The binder covers a patch on ribosomal protein eL31 from Hyperthermus butylicus that spans helices, a strand and two loops. This surface offers an exposed tryptophan, several charged side chains and backbone groups available for hydrogen bonding.

Target sequence: MPKDKKEAIYTIPLSRVYWGRRTNRAARAIKLVRKFIARHFGVKEEDVIIHNNVNEYIWSRSIEKPPRRVTVKAVKDPETGKVKVMLIRESKIQQGQATS

Starting design, a helical minibinder of 86 residues: SRRERRRLFKKYMRQFWLPMVNGEGTKESARAILAKIKEFVKTPEGLRLVEELQRLADEIDGYKPGDDKLLFAVQSVLYDLYRLHQ

Structure prediction before any mutation:
């Protein structure tokens, strides 16, 4: 369990949301991100805070056409125990931290 | 322009959505955003969808992130509203 983890960068695959209904693809994409981060940081899903820029990226083409992957930086706030998830630009990935 | 109007409509829909994703919304802020969304809506079907969003927004205080029910219900109505005004 990575319970002392403070921050990490992940590229999260989202393509499986296309296997389901188009009416809930964006919500399922957000759920995948939340679930992924909660698992990797050892926190509850309710303690994962999705920054607006992640949501905007998922909706950027349309509500029914989320991107096939998203690269995020997740940072745990030691005072609250919550993990903030922020979009990171693909050209700015500094560490070779491929996950999942 | 029609393109700019659609962009603003989608922007307000995201502004309604995001606080619900993180459990940070209030009934008051949701109502303000819905008033802006309502300005884009011209059909009786669209107005019913806005009323349903208002009803769902009344449940914000009881919502916690990770609970799928409210979030998925809101997205379903937002999807229908988006398709109606595409």
């Amino acid at each position: 369990m990575p319970k002392d983890k403070k921050e990490a960068i992940y590229t999260i695959p989202l393509s499986r949301v296309y296997w389901g209904r188009r009416t809930n693809r964006a919500a399922r994409a957000i759920k995948l991100v939340r679930k992924f981060i909660a698992r990797h940081f050892g926190v509850k899903e309710e303690d994962v805070i999705i920054h607006n820029n992640v949501n905007e990226y998922i909706w950027s083409r349309s509500i029914e056409k989320p991107p096939r992957r998203v690269t995020v930086k997740a940072v745990k706030d030691p005072e609250t125990g919550k993990v903030k998830v922020m979009l990171i630009r693909e050209s700015k990935i500094q560490q070779g931290q491929a996950t999942s | 322009s029609r393109r700019e109007r659609r962009r603003l409509f989608k922007k307000y829909m995201r502004q309604f959505w995001l606080p619900m994703v993180n459990g940070e919304g209030t009934k008051e802020s949701a109502r303000a955003i819905l008033a802006k969304i309502k300005e884009f809506v011209k059909t009786p079907e669209g107005l019913r969808l806005v009323e349903e969003l208002q009803r769902l927004a009344d449940e914000i205080d009881g919502y916690k992130p990770g609970d799928d029910k409210l979030l998925f219900a809101v997205q379903s109505v937002l999807y229908d509203l988006y398709r109606l005004h595409q």

All structures and binding effects here are computed, not measured. Each step is compared with the reference, the best design so far. Target residues are labelled as such, and all others belong to the binder.

## Step 1: Positions 18, 68 and 72

Problem: Does L18M+D68Y+F72V improve predicted affinity over the starting design?

Solution: No, it is about equal. In helix 1, M18 shifts from target N52 and N55 to target E56. In helix 4, Y68 trades a salt bridge to target K31 for broader packing, while V72 hardly reaches the surface. Gains and losses may cancel.

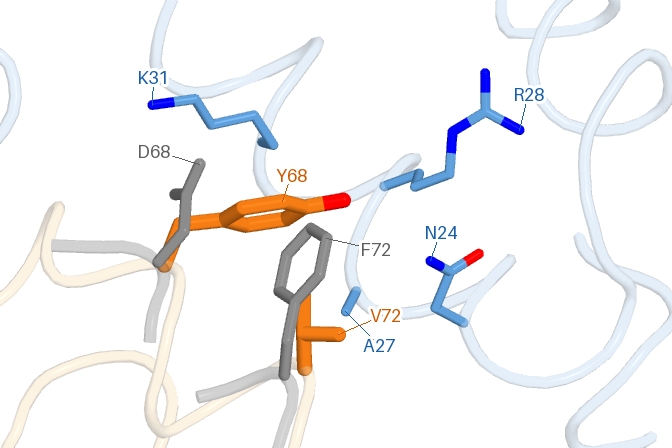
D68Y+F72V near target A27, R28 and K31, with old side chains gray, new ones orange and target residues blue. Each close-up shows one of several predicted models, with close polar atoms joined by dashes; the text goes by what most predictions agree on, which may be fewer bonds.

## Step 2: Positions 18, 75 and 85

Problem: Is L18N+Q75S+H85M predicted to raise, lower or preserve binding?

Solution: It raises predicted binding and becomes the reference. N18 hydrogen-bonds to target E56, which leucine's side chain cannot do. Position 75 moves its hydrogen bond from the backbone of target A27 to that of target T23, and position 85 makes no lasting contact. The polar contacts may help, but no substitution earns individual credit.

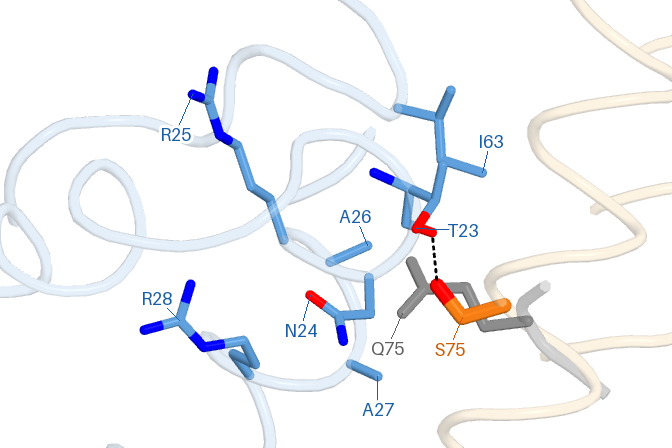
Q75S beside target T23, N24 and A27.

## Step 3: Position 14

Problem: Is the R14M variant's predicted binding stronger or weaker?

Solution: Stronger, and M14 is kept. Arginine forms a salt bridge with target E56 and rests on target W59. Methionine lies against both and reaches target N55, suggesting that nonpolar packing is worth more here than the charge pair.

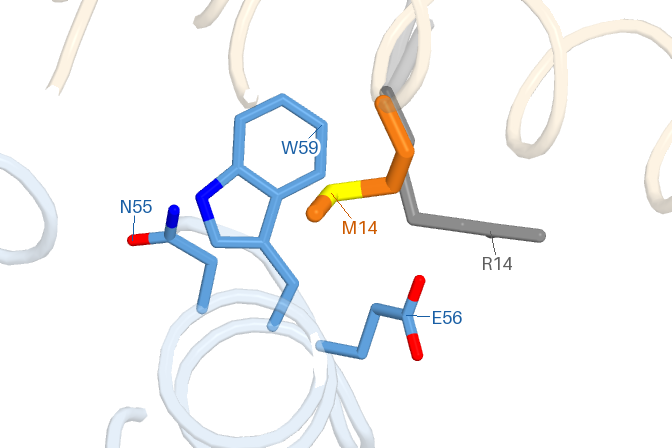
R14M beside target N55, E56 and W59.

## Step 4: Positions 10, 43, 72 and 75

Problem: Does K10Y+T43S+F72E+S75D give better predicted affinity?

Solution: No, about equal, so the reference stays. D75 hydrogen-bonds to the target backbone at A26 and A27. However, Y10 loses lysine's backbone bonds to target W59 and S60, and E72 gives up most of phenylalanine's packing, perhaps offsetting that gain.

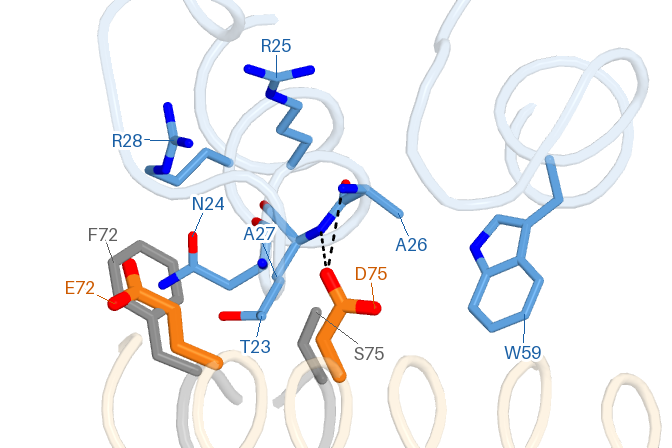
S75D+F72E near target A26, A27 and R28.

## Step 5: Position 22

Problem: Does N22M raise, lower or preserve modelled binding?

Solution: It preserves it, and N22 stays. Asparagine hydrogen-bonds to target R34 and the backbone of target I50, whereas methionine leans on target N52. The contacts do not clearly explain why losing those bonds costs so little.

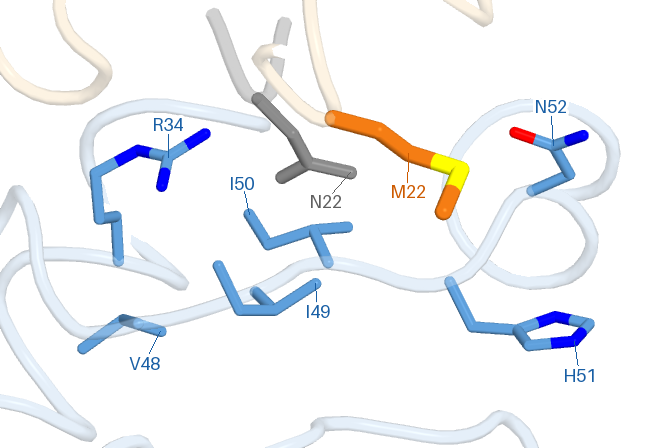
N22M near target R34, I50 and N52.

## Step 6: Positions 65, 72 and 75

Problem: Which word fits predicted binding for P65S+F72L+S75D, stronger or weaker?

Solution: Weaker, so the set is dropped. Loop residue S65 hydrogen-bonds to target R34 while N22 loses that partner, and G66 loses its bond to target K31. L72 also lacks phenylalanine's contact with target R28. These losses may outweigh D75's bonds to the target backbone.

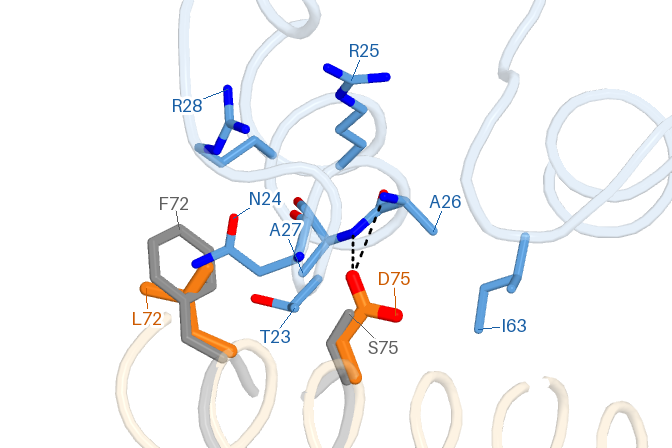
S75D+F72L near target N24, A27 and R28.

## Step 7: Positions 66, 75 and 79

Problem: Does G66H+S75N+Y79D beat the reference in computed affinity?

Solution: No, the two are about equal, and the reference stands. H66 hydrogen-bonds to target E46, and N75 to the backbone of target A27. In helix 4, D79 loses tyrosine's packing and brings a negative charge near target E64, plausibly cancelling any benefit.

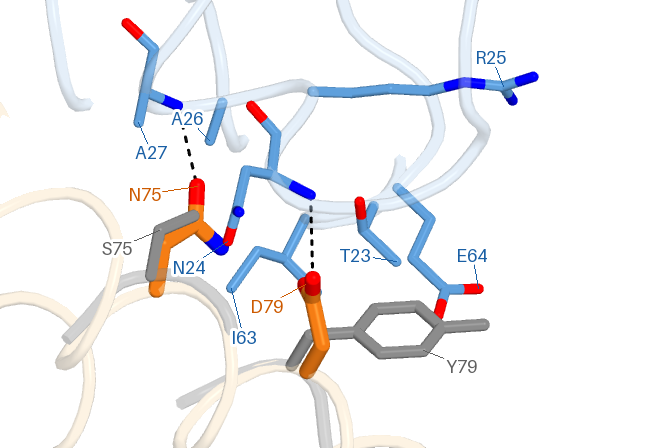
Y79D+S75N near target N24, A27 and E64.

## Step 8: Position 43

Problem: Is T43S expected to raise, lower or preserve binding?

Solution: It preserves predicted binding and is not carried forward. Neither threonine nor serine makes steady contact with the target from this loop, which probably explains the tolerance.

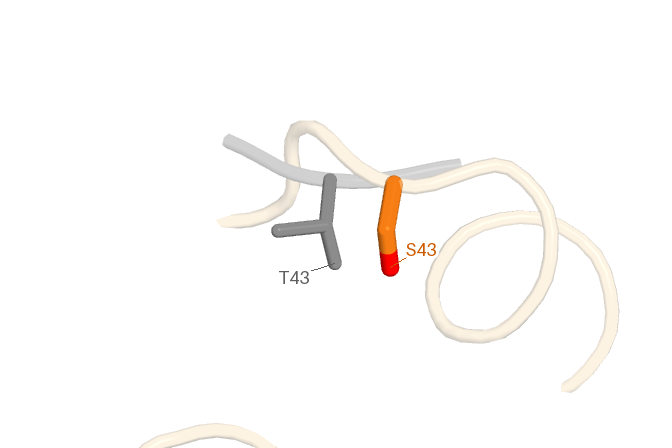
T43S, with no target residue close enough to be drawn.

## Step 9: Positions 54, 72, 75 and 80

Problem: Is modelled binding stronger or weaker with Q54K+F72E+S75D+D80R?

Solution: Slightly stronger, and all four are kept. D75 hydrogen-bonds to the target backbone at R25, A26 and A27, the start of a helix, where free NH groups suit a carboxylate. E72 rests on target N24. K54 and R80 make no stable contact, though their charge could matter. Since F72E+S75D also appears in the neutral step 4, the source of the gain is uncertain.

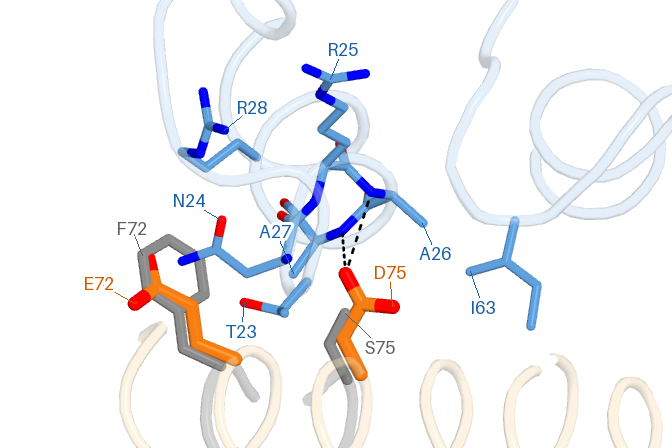
S75D+F72E beside target N24, R25, A26 and A27.

## Step 10: Position 75

Problem: Does D75H improve predicted affinity?

Solution: No, it is about equal, so D75 remains. Histidine gives up the bonds to the start of the target helix, but bonds to the backbone of target T23 and reaches target W59 and I63. The added packing may compensate.

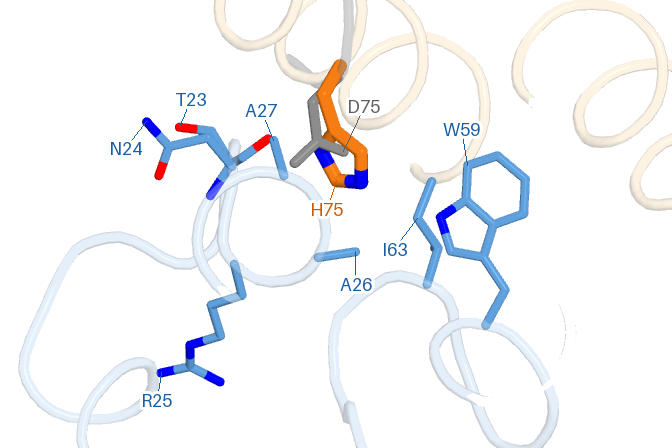
D75H among target T23, A27, W59 and I63.

## Step 11: Position 10

Problem: Does K10Y alone raise, lower or preserve computed binding?

Solution: It raises it, giving a new reference. Both side chains touch target W59 and hydrogen-bond to nearby backbone, but tyrosine also lies against target S62 and bonds to the backbone of target I63. Y10 makes no such bonds in step 4, so its benefit may depend on engaging both ring and hydroxyl.

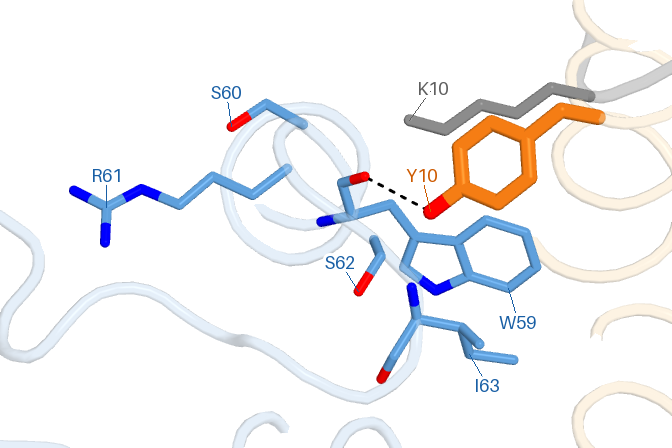
K10Y beside target W59, S62 and I63.

## Step 12: Position 79

Problem: Does Y79R make predicted binding stronger or weaker?

Solution: Weaker, so Y79 stays. Arginine adds hydrogen bonds to the target backbone at R22, T23 and S62, but loses the ring's packing against target R22 and E64. Y10 also loses its backbone bonds. The new polar contacts apparently cannot repay these losses.

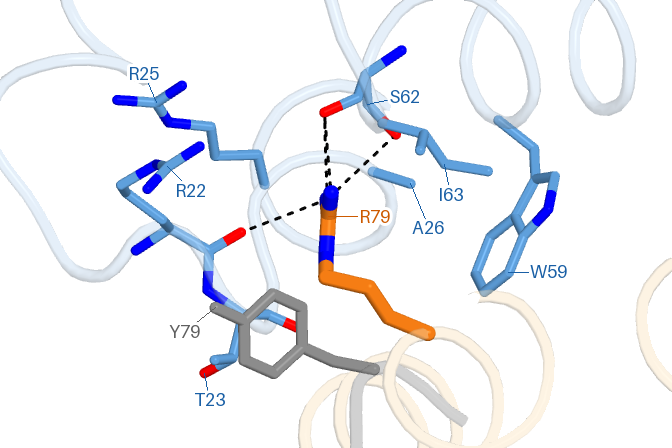
Y79R near target R22, T23 and S62.

## Step 13: Position 76

Problem: Does S76Y give better modelled affinity than the reference?

Solution: No, about equal, and S76 is retained. A backbone-to-backbone hydrogen bond with target T23 gives way to packing against the same residue, seemingly an even trade.

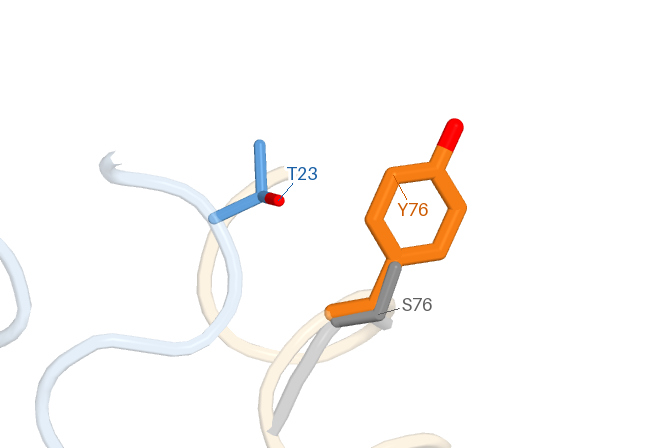
S76Y beside target T23.

## Step 14: Positions 66, 68 and 75

Problem: Is G66Y+D68W+D75Y predicted to raise, lower or preserve binding?

Solution: It lowers predicted binding and is dropped. Each ring finds packing, but D68's salt bridge to target K31 and D75's backbone bonds disappear. W17 also loses contact with target A26 and A27. The added bulk may disturb the fit, though no single substitution can be blamed.

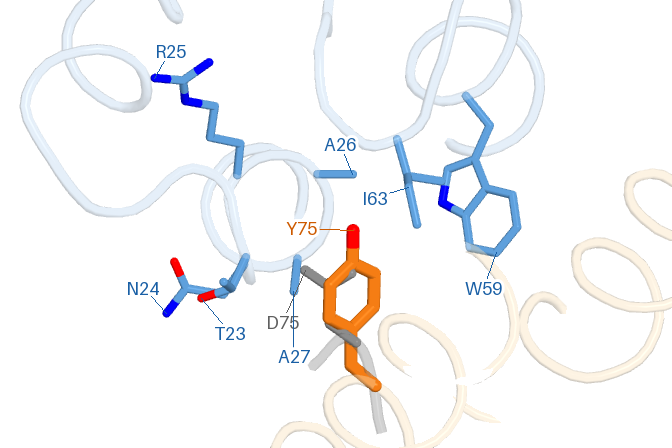
D75Y near target N24, A26, A27 and I63.

## Step 15: Positions 72 and 75

Problem: Is the E72G+D75N variant's computed binding stronger or weaker?

Solution: Slightly stronger, and both are kept. N75 retains the backbone bonds to target A26 and A27 and adds one to target T23, while G72 only grazes the surface. The extra bond or the removal of negative charge may help.

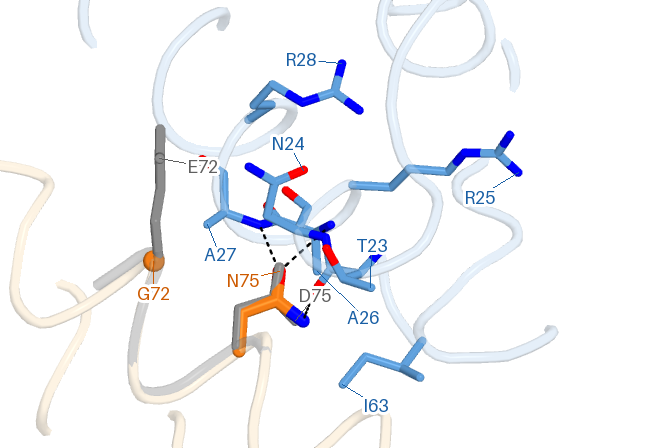
D75N+E72G beside target T23, A26 and A27.

## What this target wants

The best design comes from step 15 and is predicted to bind far better than the start. Relative to that start, it carries K10Y+R14M+L18N+Q54K+F72G+Q75N+D80R+H85M.

Final sequence: SRRERRRLFYKYMMQFWNPMVNGEGTKESARAILAKIKEFVKTPEGLRLVEELKRLADEIDGYKPGDDKLLGAVNSVLYRLYRLMQ

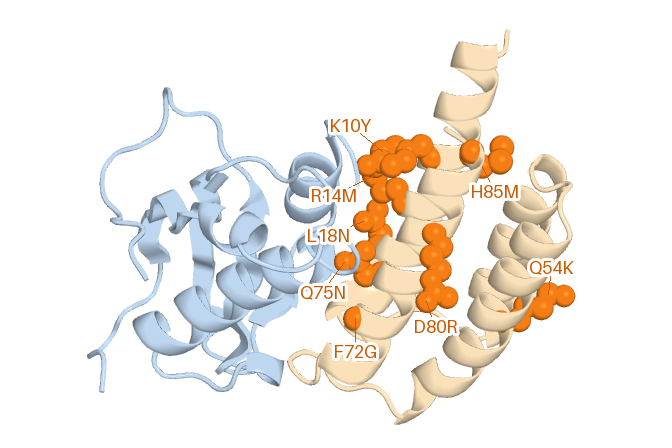
The final complex, with the target pale blue, the binder pale orange and side chains that differ from the start as orange spheres.

On helix 1, the predictions favor aromatic and nonpolar side chains around target W59. Y10 and M14 each bring a gain on their own, joining the unvaried M13 and W17. Farther along, N18 hydrogen-bonds to target N55 and E56, while V21 and N22 meet the target strand at I50.

On helix 4, the predictions lean toward a compact hydrogen-bond acceptor at position 75, facing the target backbone from T23 to A27, although histidine is tolerated. They favor tyrosine at position 79, against target R22, T23 and E64, with Y82 and R83 engaging the target loop from S62 to E64. Position 72 appears not to need a large side chain.

The changes to avoid are Y79R, the combined aromatics at positions 66, 68 and 75, and P65S+F72L+S75D. Each makes new contacts while breaking established ones, and each lowers predicted binding.